# Mutating an antibody Fv against a bacterial DUF4440 domain-containing protein

Target sequence: MENNKEVQILEAEELLCKAMLESDTISLDKLLSSNLIFTNHLGQILGKKDDLEAHKSGLLRISHISVEDQQIKLQQDTAVIFAKVTINGNYDGNPANGTFRFTRVWQNTEGNHWEVIAAHSSLMTV

Starting Fv: VH: QVQLVQSGAEVKKPGASVKVSCKAFGYTSLTSYMHWVRQAPGQGLEWVGWIYLKNGDTNYAQKFQGRVTMTRDTSISTAYMELSRLRSDDTAVYYCARSYYISSPFMIWGQGTMVTVSS VL: DIQMTQSPSSVSASVGDRVTIACRASESIGDELNWYQQRPGKAPQLLIYAADNLKSGVPSRFSGSGSGTDFTLTINSLQPEDFATYYCQQTVEPPLTFGGGTKLEIK

Predicted structure:
Amino acid sequence: MENNKEVQILEAEELLCKAMLESDTISLDKLLSSNLIFTNHLGQILGKKDDLEAHKSGLLRISHISVEDQQIKLQQDTAVIFAKVTINGNYDGNPANGTFRFTRVWQNTEGNHWEVIAAHSSLMTV
Amino acid sequence: QVQLVQSGAEVKKPGASVKVSCKAFGYTSLTSYMHWVRQAPGQGLEWVGWIYLKNGDTNYAQKFQGRVTMTRDTSISTAYMELSRLRSDDTAVYYCARSYYISSPFMIWGQGTMVTVSS
Amino acid sequence: DIQMTQSPSSVSASVGDRVTIACRASESIGDELNWYQQRPGKAPQLLIYAADNLKSGVPSRFSGSGSGTDFTLTINSLQPEDFATYYCQQTVEPPLTFGGGTKLEIK
Repeated sequence: MENNKEVQILEAEELLCKAMLESDTISLDKLLSSNLIFTNHLGQILGKKDDLEAHKSGLLRISHISVEDQQIKLQQDTAVIFAKVTINGNYDGNPANGTFRFTRVWQNTEGNHWEVIAAHSSLMTV
Repeated sequence: QVQLVQSGAEVKKPGASVKVSCKAFGYTSLTSYMHWVRQAPGQGLEWVGWIYLKNGDTNYAQKFQGRVTMTRDTSISTAYMELSRLRSDDTAVYYCARSYYISSPFMIWGQGTMVTVSS
Repeated sequence: DIQMTQSPSSVSASVGDRVTIACRASESIGDELNWYQQRPGKAPQLLIYAADNLKSGVPSRFSGSGSGTDFTLTINSLQPEDFATYYCQQTVEPPLTFGGGTKLEIK
């Protein structure tokens, strides 16, 4: 069911956000593909290991994530999420707040297991 | 920590109004619906209505039409339900719950707010 | 309005038993049927959505089946923590009606 895949991906998105808010590297490890390519708002290309280390080291701490304008496009076992995301947090003890336009690509593997395979963020002026 | 936290218990007299709040912590999604569901003591669950968090659109069960008002303040991630002209049979626990679509399940629930209406 | 009828209203069973709870809709709802668990003194929690999809983290001893008007929730190998009231809900059209509930008591 297409509706069931949409619910699955929305649950996965929330689980990802929860894992980031808690710096839960065990959950992040399950949700991120080993082949993840993430291009951040500075144009840097990062992988799964970079994201896990930022949380594990304690340098990155996120306190709030607000999602709006969320859209889903489904193509078989691939889901593309578009969202305006406002993040409040700290990096290395300094405030790291921002509003971003995110595109995130999820791949469904073996039924209802979803992993992030690609992501891109752009900084927004609100 | 992702959760919905509701305001505390209320005791009201018949004819009064009550306003219950539901604040989202950690994660908020403006492209989602906040539902209100009530449960009278020893009874089942009764859907009251929804509010769409992005634009404030509402839909109320006919039973509550004219007595219920649902609002939200997106700047503080909080939804509200106000019920007026209270009667003793409005005594219930009132829950907020969030869904992504009208037709989708209620994925996360608040802890509930007991509203007691006594003469 | 779509009426949701649950049966039985209560059931008493032992740890390890298999329990089946029925839910019937007054008209076809396709597969838009959810199941919630409510432990005493707690808010409801989603168990199953779209008739047969387990929510993440729900033990595999829970399963759902059915379509159209007749639905079942099954608990295989009942555990002490499954003592609760179970509600079905349709989400086809407002009012988003719930069944009357089934109270599961452990002998």

The site on this DUF4440 protein comprised an N-terminal helix and a strand around S63 to E68. VH CDR-H1 lay along the strand, while CDR-H3 and VL CDR-L2 faced the helix. All structures and binding outcomes here were computed, and none was checked by experiment.

Antibody residues are marked VH or VL, and unmarked ones belong to the target. Numbering is sequential along each chain. Each mutant was compared with the template, meaning the best design up to that point.

## VH T28I

The predicted binding outlook for VH T28I was strongly negative. The threonine had hydrogen-bonded to H64 and S66 while its backbone paired with I65 and V67. Isoleucine lacks the hydroxyl, but the mutant could not be placed reliably, so the cause remained uncertain.

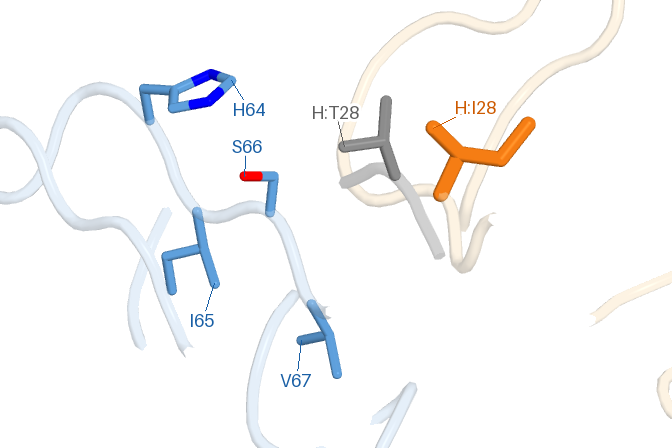
VH T28I beside H64, I65, S66 and V67, with the old side chain gray, the new one orange and target residues blue. In every panel, a dashed line is a polar contact in that particular model; the description keeps to bonds found in a majority of the models.

## VH G26Q + VL S56Y

The VH G26Q + VL S56Y mutant was predicted to be better able to bind the target. Both positions kept their backbone hydrogen bonds, VH 26 to H64 and I65, and VL 56 to E11. The glutamine now also rested against L21, and the tyrosine against L15. Covering these helix leucines probably helped, though neither mutation was tested alone. This became the template.

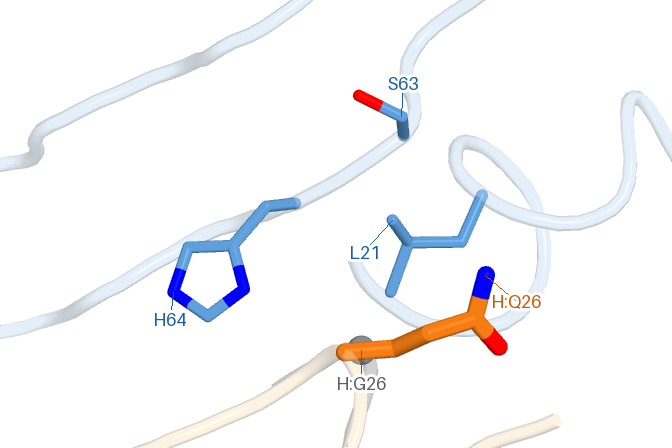
VH G26Q with target L21, S63 and H64.

## VH Y100L + VL Y56V

With VH Y100L + VL Y56V, modelled target engagement fell far below the template's. VH Y100 had contacted L10 and hydrogen-bonded to E14, while VL Y56 had covered L15. No dependable complex emerged. Leucine cannot supply that hydrogen bond and valine has less reach, so either loss could have mattered.

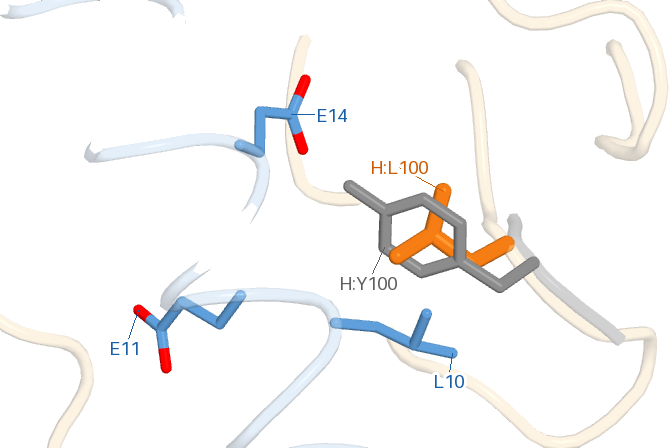
VH Y100L with target L10, E11 and E14.

## VH T28G + VL Y49L

As for VH T28G + VL Y49L, the prediction was much looser binding, with no clear docking arrangement. VH T28 had paired with I65 and V67 and hydrogen-bonded to S66, and VL Y49 had leaned on V7. Glycine may have made the paired backbone too flexible, or leucine may have replaced the ring poorly.

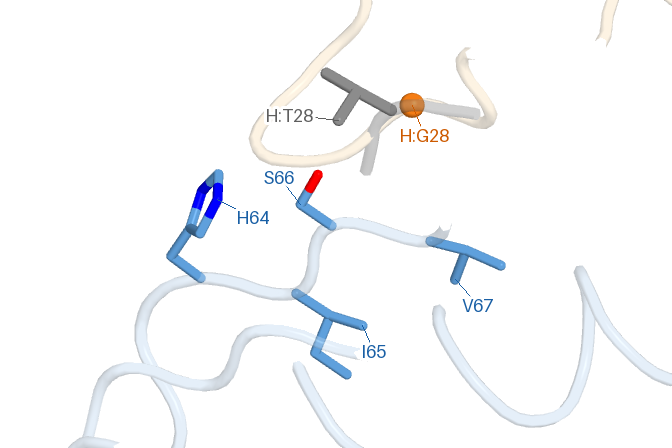
VH T28G along target H64 to V67.

## VL D31L + VL Y49F

As far as computed binding went, VL D31L + VL Y49F was neutral, and the template stayed. VL D31 had only grazed M1 and N4, and leucine merely grazed M1. VL F49 kept the V7 contact and also met Q8, suggesting that the tyrosine hydroxyl was dispensable.

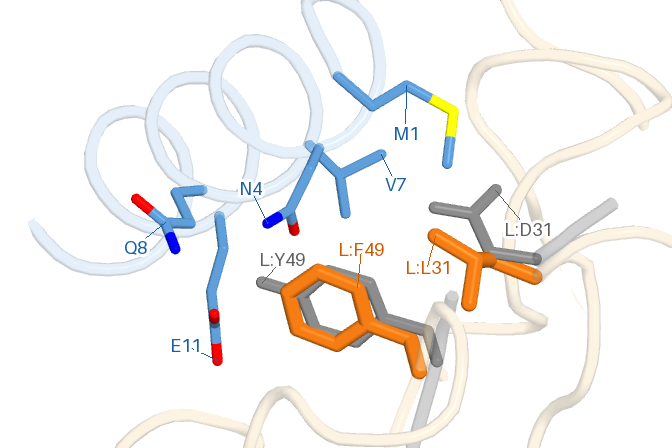
VL D31L + VL Y49F with target M1, N4, V7, Q8 and E11.

## VH R98Y + VL N53Y

VH R98Y + VL N53Y had a much poorer predicted binding outlook. VH R98 had formed a salt bridge with E14, and VL N53 had sat against N4. The new contacts could not be assigned. Losing the positive charge opposite E14 was a plausible cause, as was crowding by either tyrosine.

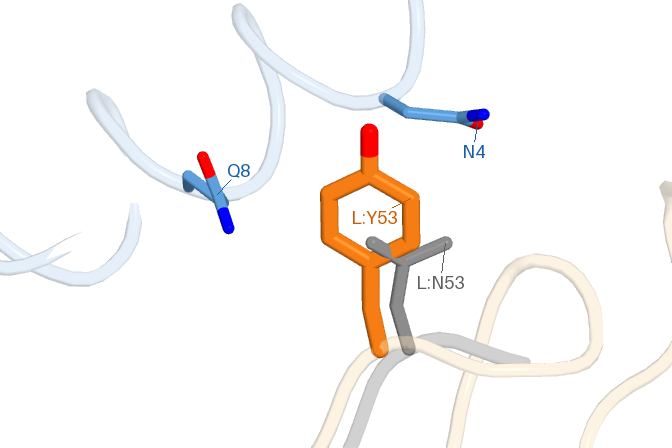
VL N53Y with target N4 and Q8.

## VL K55Q

VL K55Q was expected to leave the Fv far less able to bind. The lysine had only brushed E11, and the mutant gave no trustworthy pose, so contacts did not explain the drop. A positive charge near this acidic helix face may have been useful.

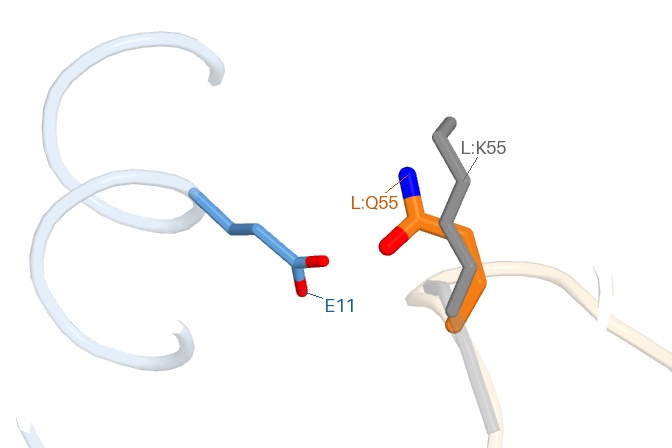
VL K55Q with target E11.

## VL N53T

VL N53T improved predicted engagement over the template. Asparagine had simply rested against N4, whereas threonine kept that contact and added a hydrogen bond to it. Its short side chain apparently held a hydroxyl at a suitable distance from the target amide. The mutation was carried forward.

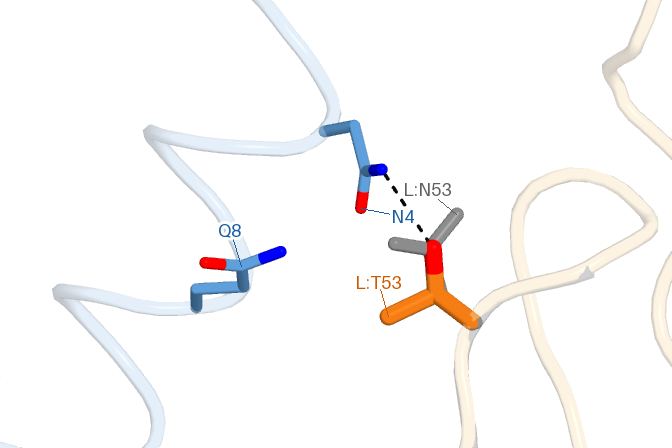
VL N53T with target N4 and Q8.

## VH S104D + VL Y49K

Regarding VH S104D + VL Y49K, modelled binding was far looser and the pose unresolved. Both original residues had bordered V7, the serine marginally and the tyrosine closely. Putting charges beside this hydrophobic side chain was probably unfavorable, since charged groups are costly to shield from water.

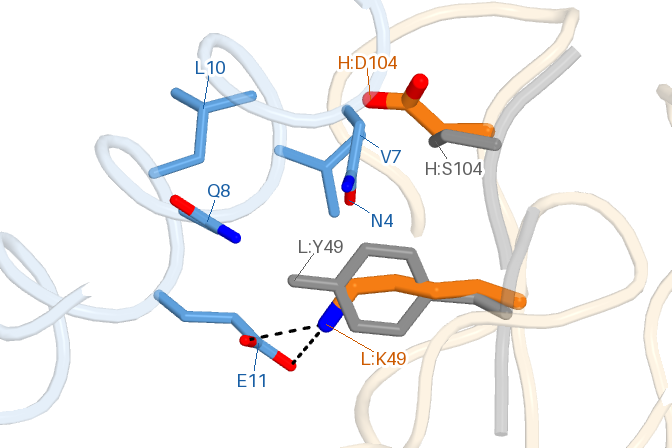
VH S104D + VL Y49K with target N4, V7, Q8, L10 and E11.

## VH Y27K + VH K54N

For predicted binding, VH Y27K + VH K54N was highly detrimental. VH Y27 had nestled among E14, C17, I65 and V67, spanning helix and strand, and VH K54 had formed a salt bridge with D69. No reliable structure resulted. Lysine likely suited the largely nonpolar niche poorly, although the lost charge pair could also have contributed.

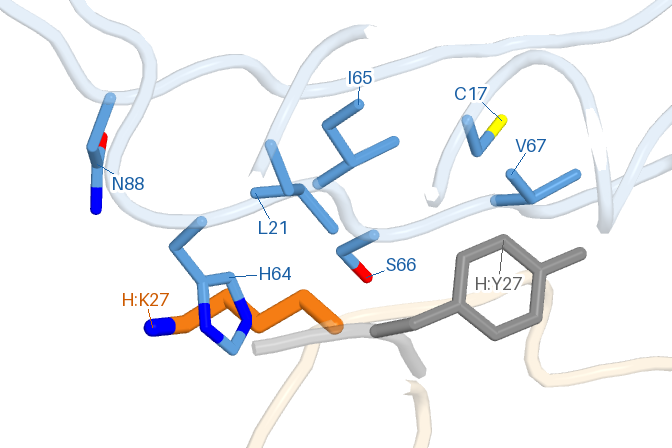
VH Y27K laid onto the earlier design's pose, near target C17, L21, I65 and V67.

## VH L30V + VH S104G

The computed binding outlook for VH L30V + VH S104G was neutral. Valine still touched E68 but lost the leucine's backbone bond to V67, and glycine gave up a faint V7 contact. Elsewhere, the salt bridge from VH K54 to D69 disappeared, while VH Y101 reached V7 and VH S103 hydrogen-bonded to N3. Gains and losses seemed to cancel, and neither mutation was kept.

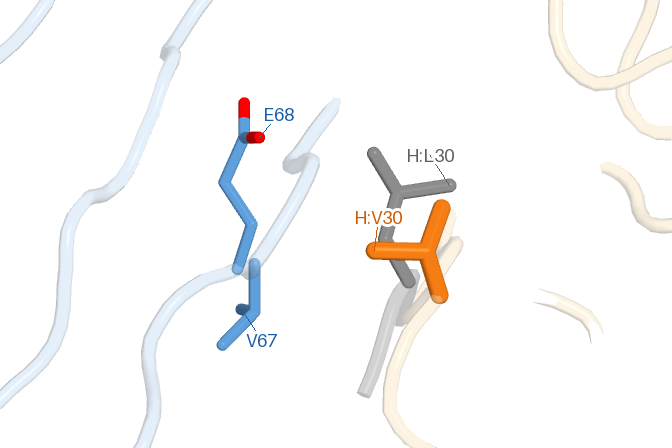
VH L30V with target V67 and E68.

## VH Y27T + VH Y101I

The VH Y27T + VH Y101I mutant was predicted to be much less able to bind, and its placement was uncertain. VH Y27 had bridged helix and strand, while VH Y101 had hydrogen-bonded to E6 and lain against L10. Threonine probably filled too little space, and isoleucine's side chain could offer E6 no hydrogen bond.

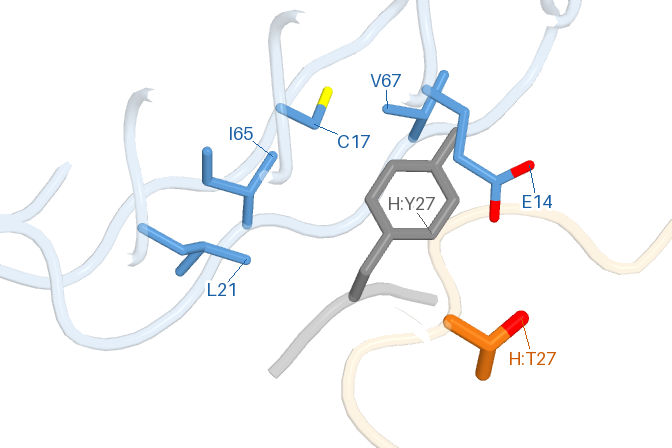
VH Y27T with target E14, C17, L21, I65 and V67.

## VL Y49V

VL Y49V sharply reduced modelled engagement. Where tyrosine had pressed against V7, valine only skimmed N4 and V7, and VH Y100 also lost contact with E11. Together with the tolerated phenylalanine and the unfavorable pairs containing leucine or lysine, this suggested that this framework position needed an aromatic ring.

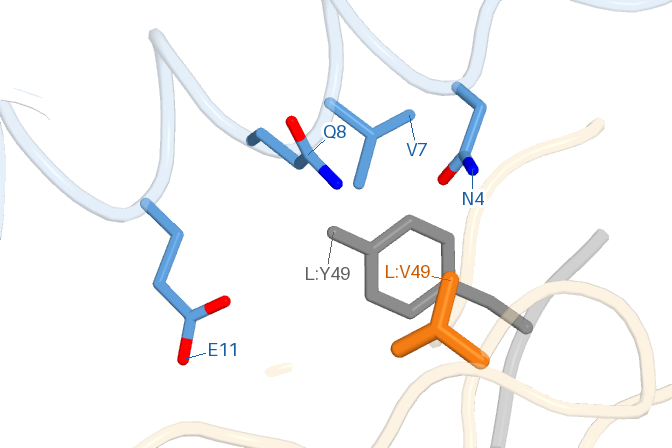
VL Y49V with target N4, V7, Q8 and E11.

## VH T28I + VH S29N

With VH T28I + VH S29N, the Fv was predicted to bind much more tightly, and both mutations were kept. VH I28 preserved the backbone pairing with I65 and V67 and added packing against S66. VH S29 had scarcely reached V67, whereas asparagine settled against it and hydrogen-bonded to Q70.

VH T28I alone had fared badly in the starting Fv, where the threonine hydrogen-bonded to H64 and S66. This template already lacked those bonds, so the swap may have cost less. VH S29N may also have compensated, but neighbor and background both differed, so their effects could not be separated.

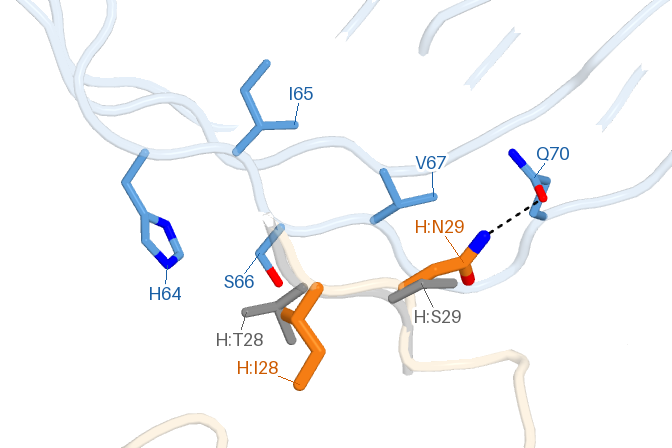
VH T28I + VH S29N with target H64 to V67 and Q70.

## The resulting Fv

The best design carried VH G26Q + VH T28I + VH S29N + VL N53T + VL S56Y. Its predicted binding was far better than the starting Fv's, and its interface was modelled with confidence.

Final Fv: VH: QVQLVQSGAEVKKPGASVKVSCKAFQYINLTSYMHWVRQAPGQGLEWVGWIYLKNGDTNYAQKFQGRVTMTRDTSISTAYMELSRLRSDDTAVYYCARSYYISSPFMIWGQGTMVTVSS VL: DIQMTQSPSSVSASVGDRVTIACRASESIGDELNWYQQRPGKAPQLLIYAADTLKYGVPSRFSGSGSGTDFTLTINSLQPEDFATYYCQQTVEPPLTFGGGTKLEIK

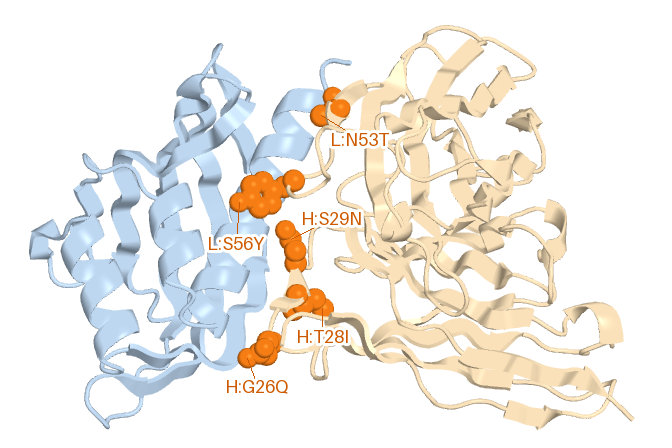
The whole final complex, with the target pale blue, the Fv pale orange and side chains that differ from the start as orange spheres.

## What this target wants from a binder

Along the strand, the predictions favored a CDR-H1 backbone paired with I65 and V67, a large aromatic at VH 27, and isoleucine at VH 28 accompanied by an asparagine at VH 29 reaching Q70.

Along the helix, they favored keeping partners for the glutamates: VH R98 and VH Y100 for E14, VH Y101 for E6, and VL K55 near E11. They also favored an aromatic at VL 49 over V7, a small hydroxyl-bearing residue at VL 53 for N4, and enough reach at VL 56 and VH 26 to cover L15 and L21. Many of these preferences came from paired mutations and remained tentative.

The changes to avoid were shrinking the interface aromatics, removing positive charges near the target's acidic residues, placing charges beside V7, and assuming that a mutation would behave alike in every template.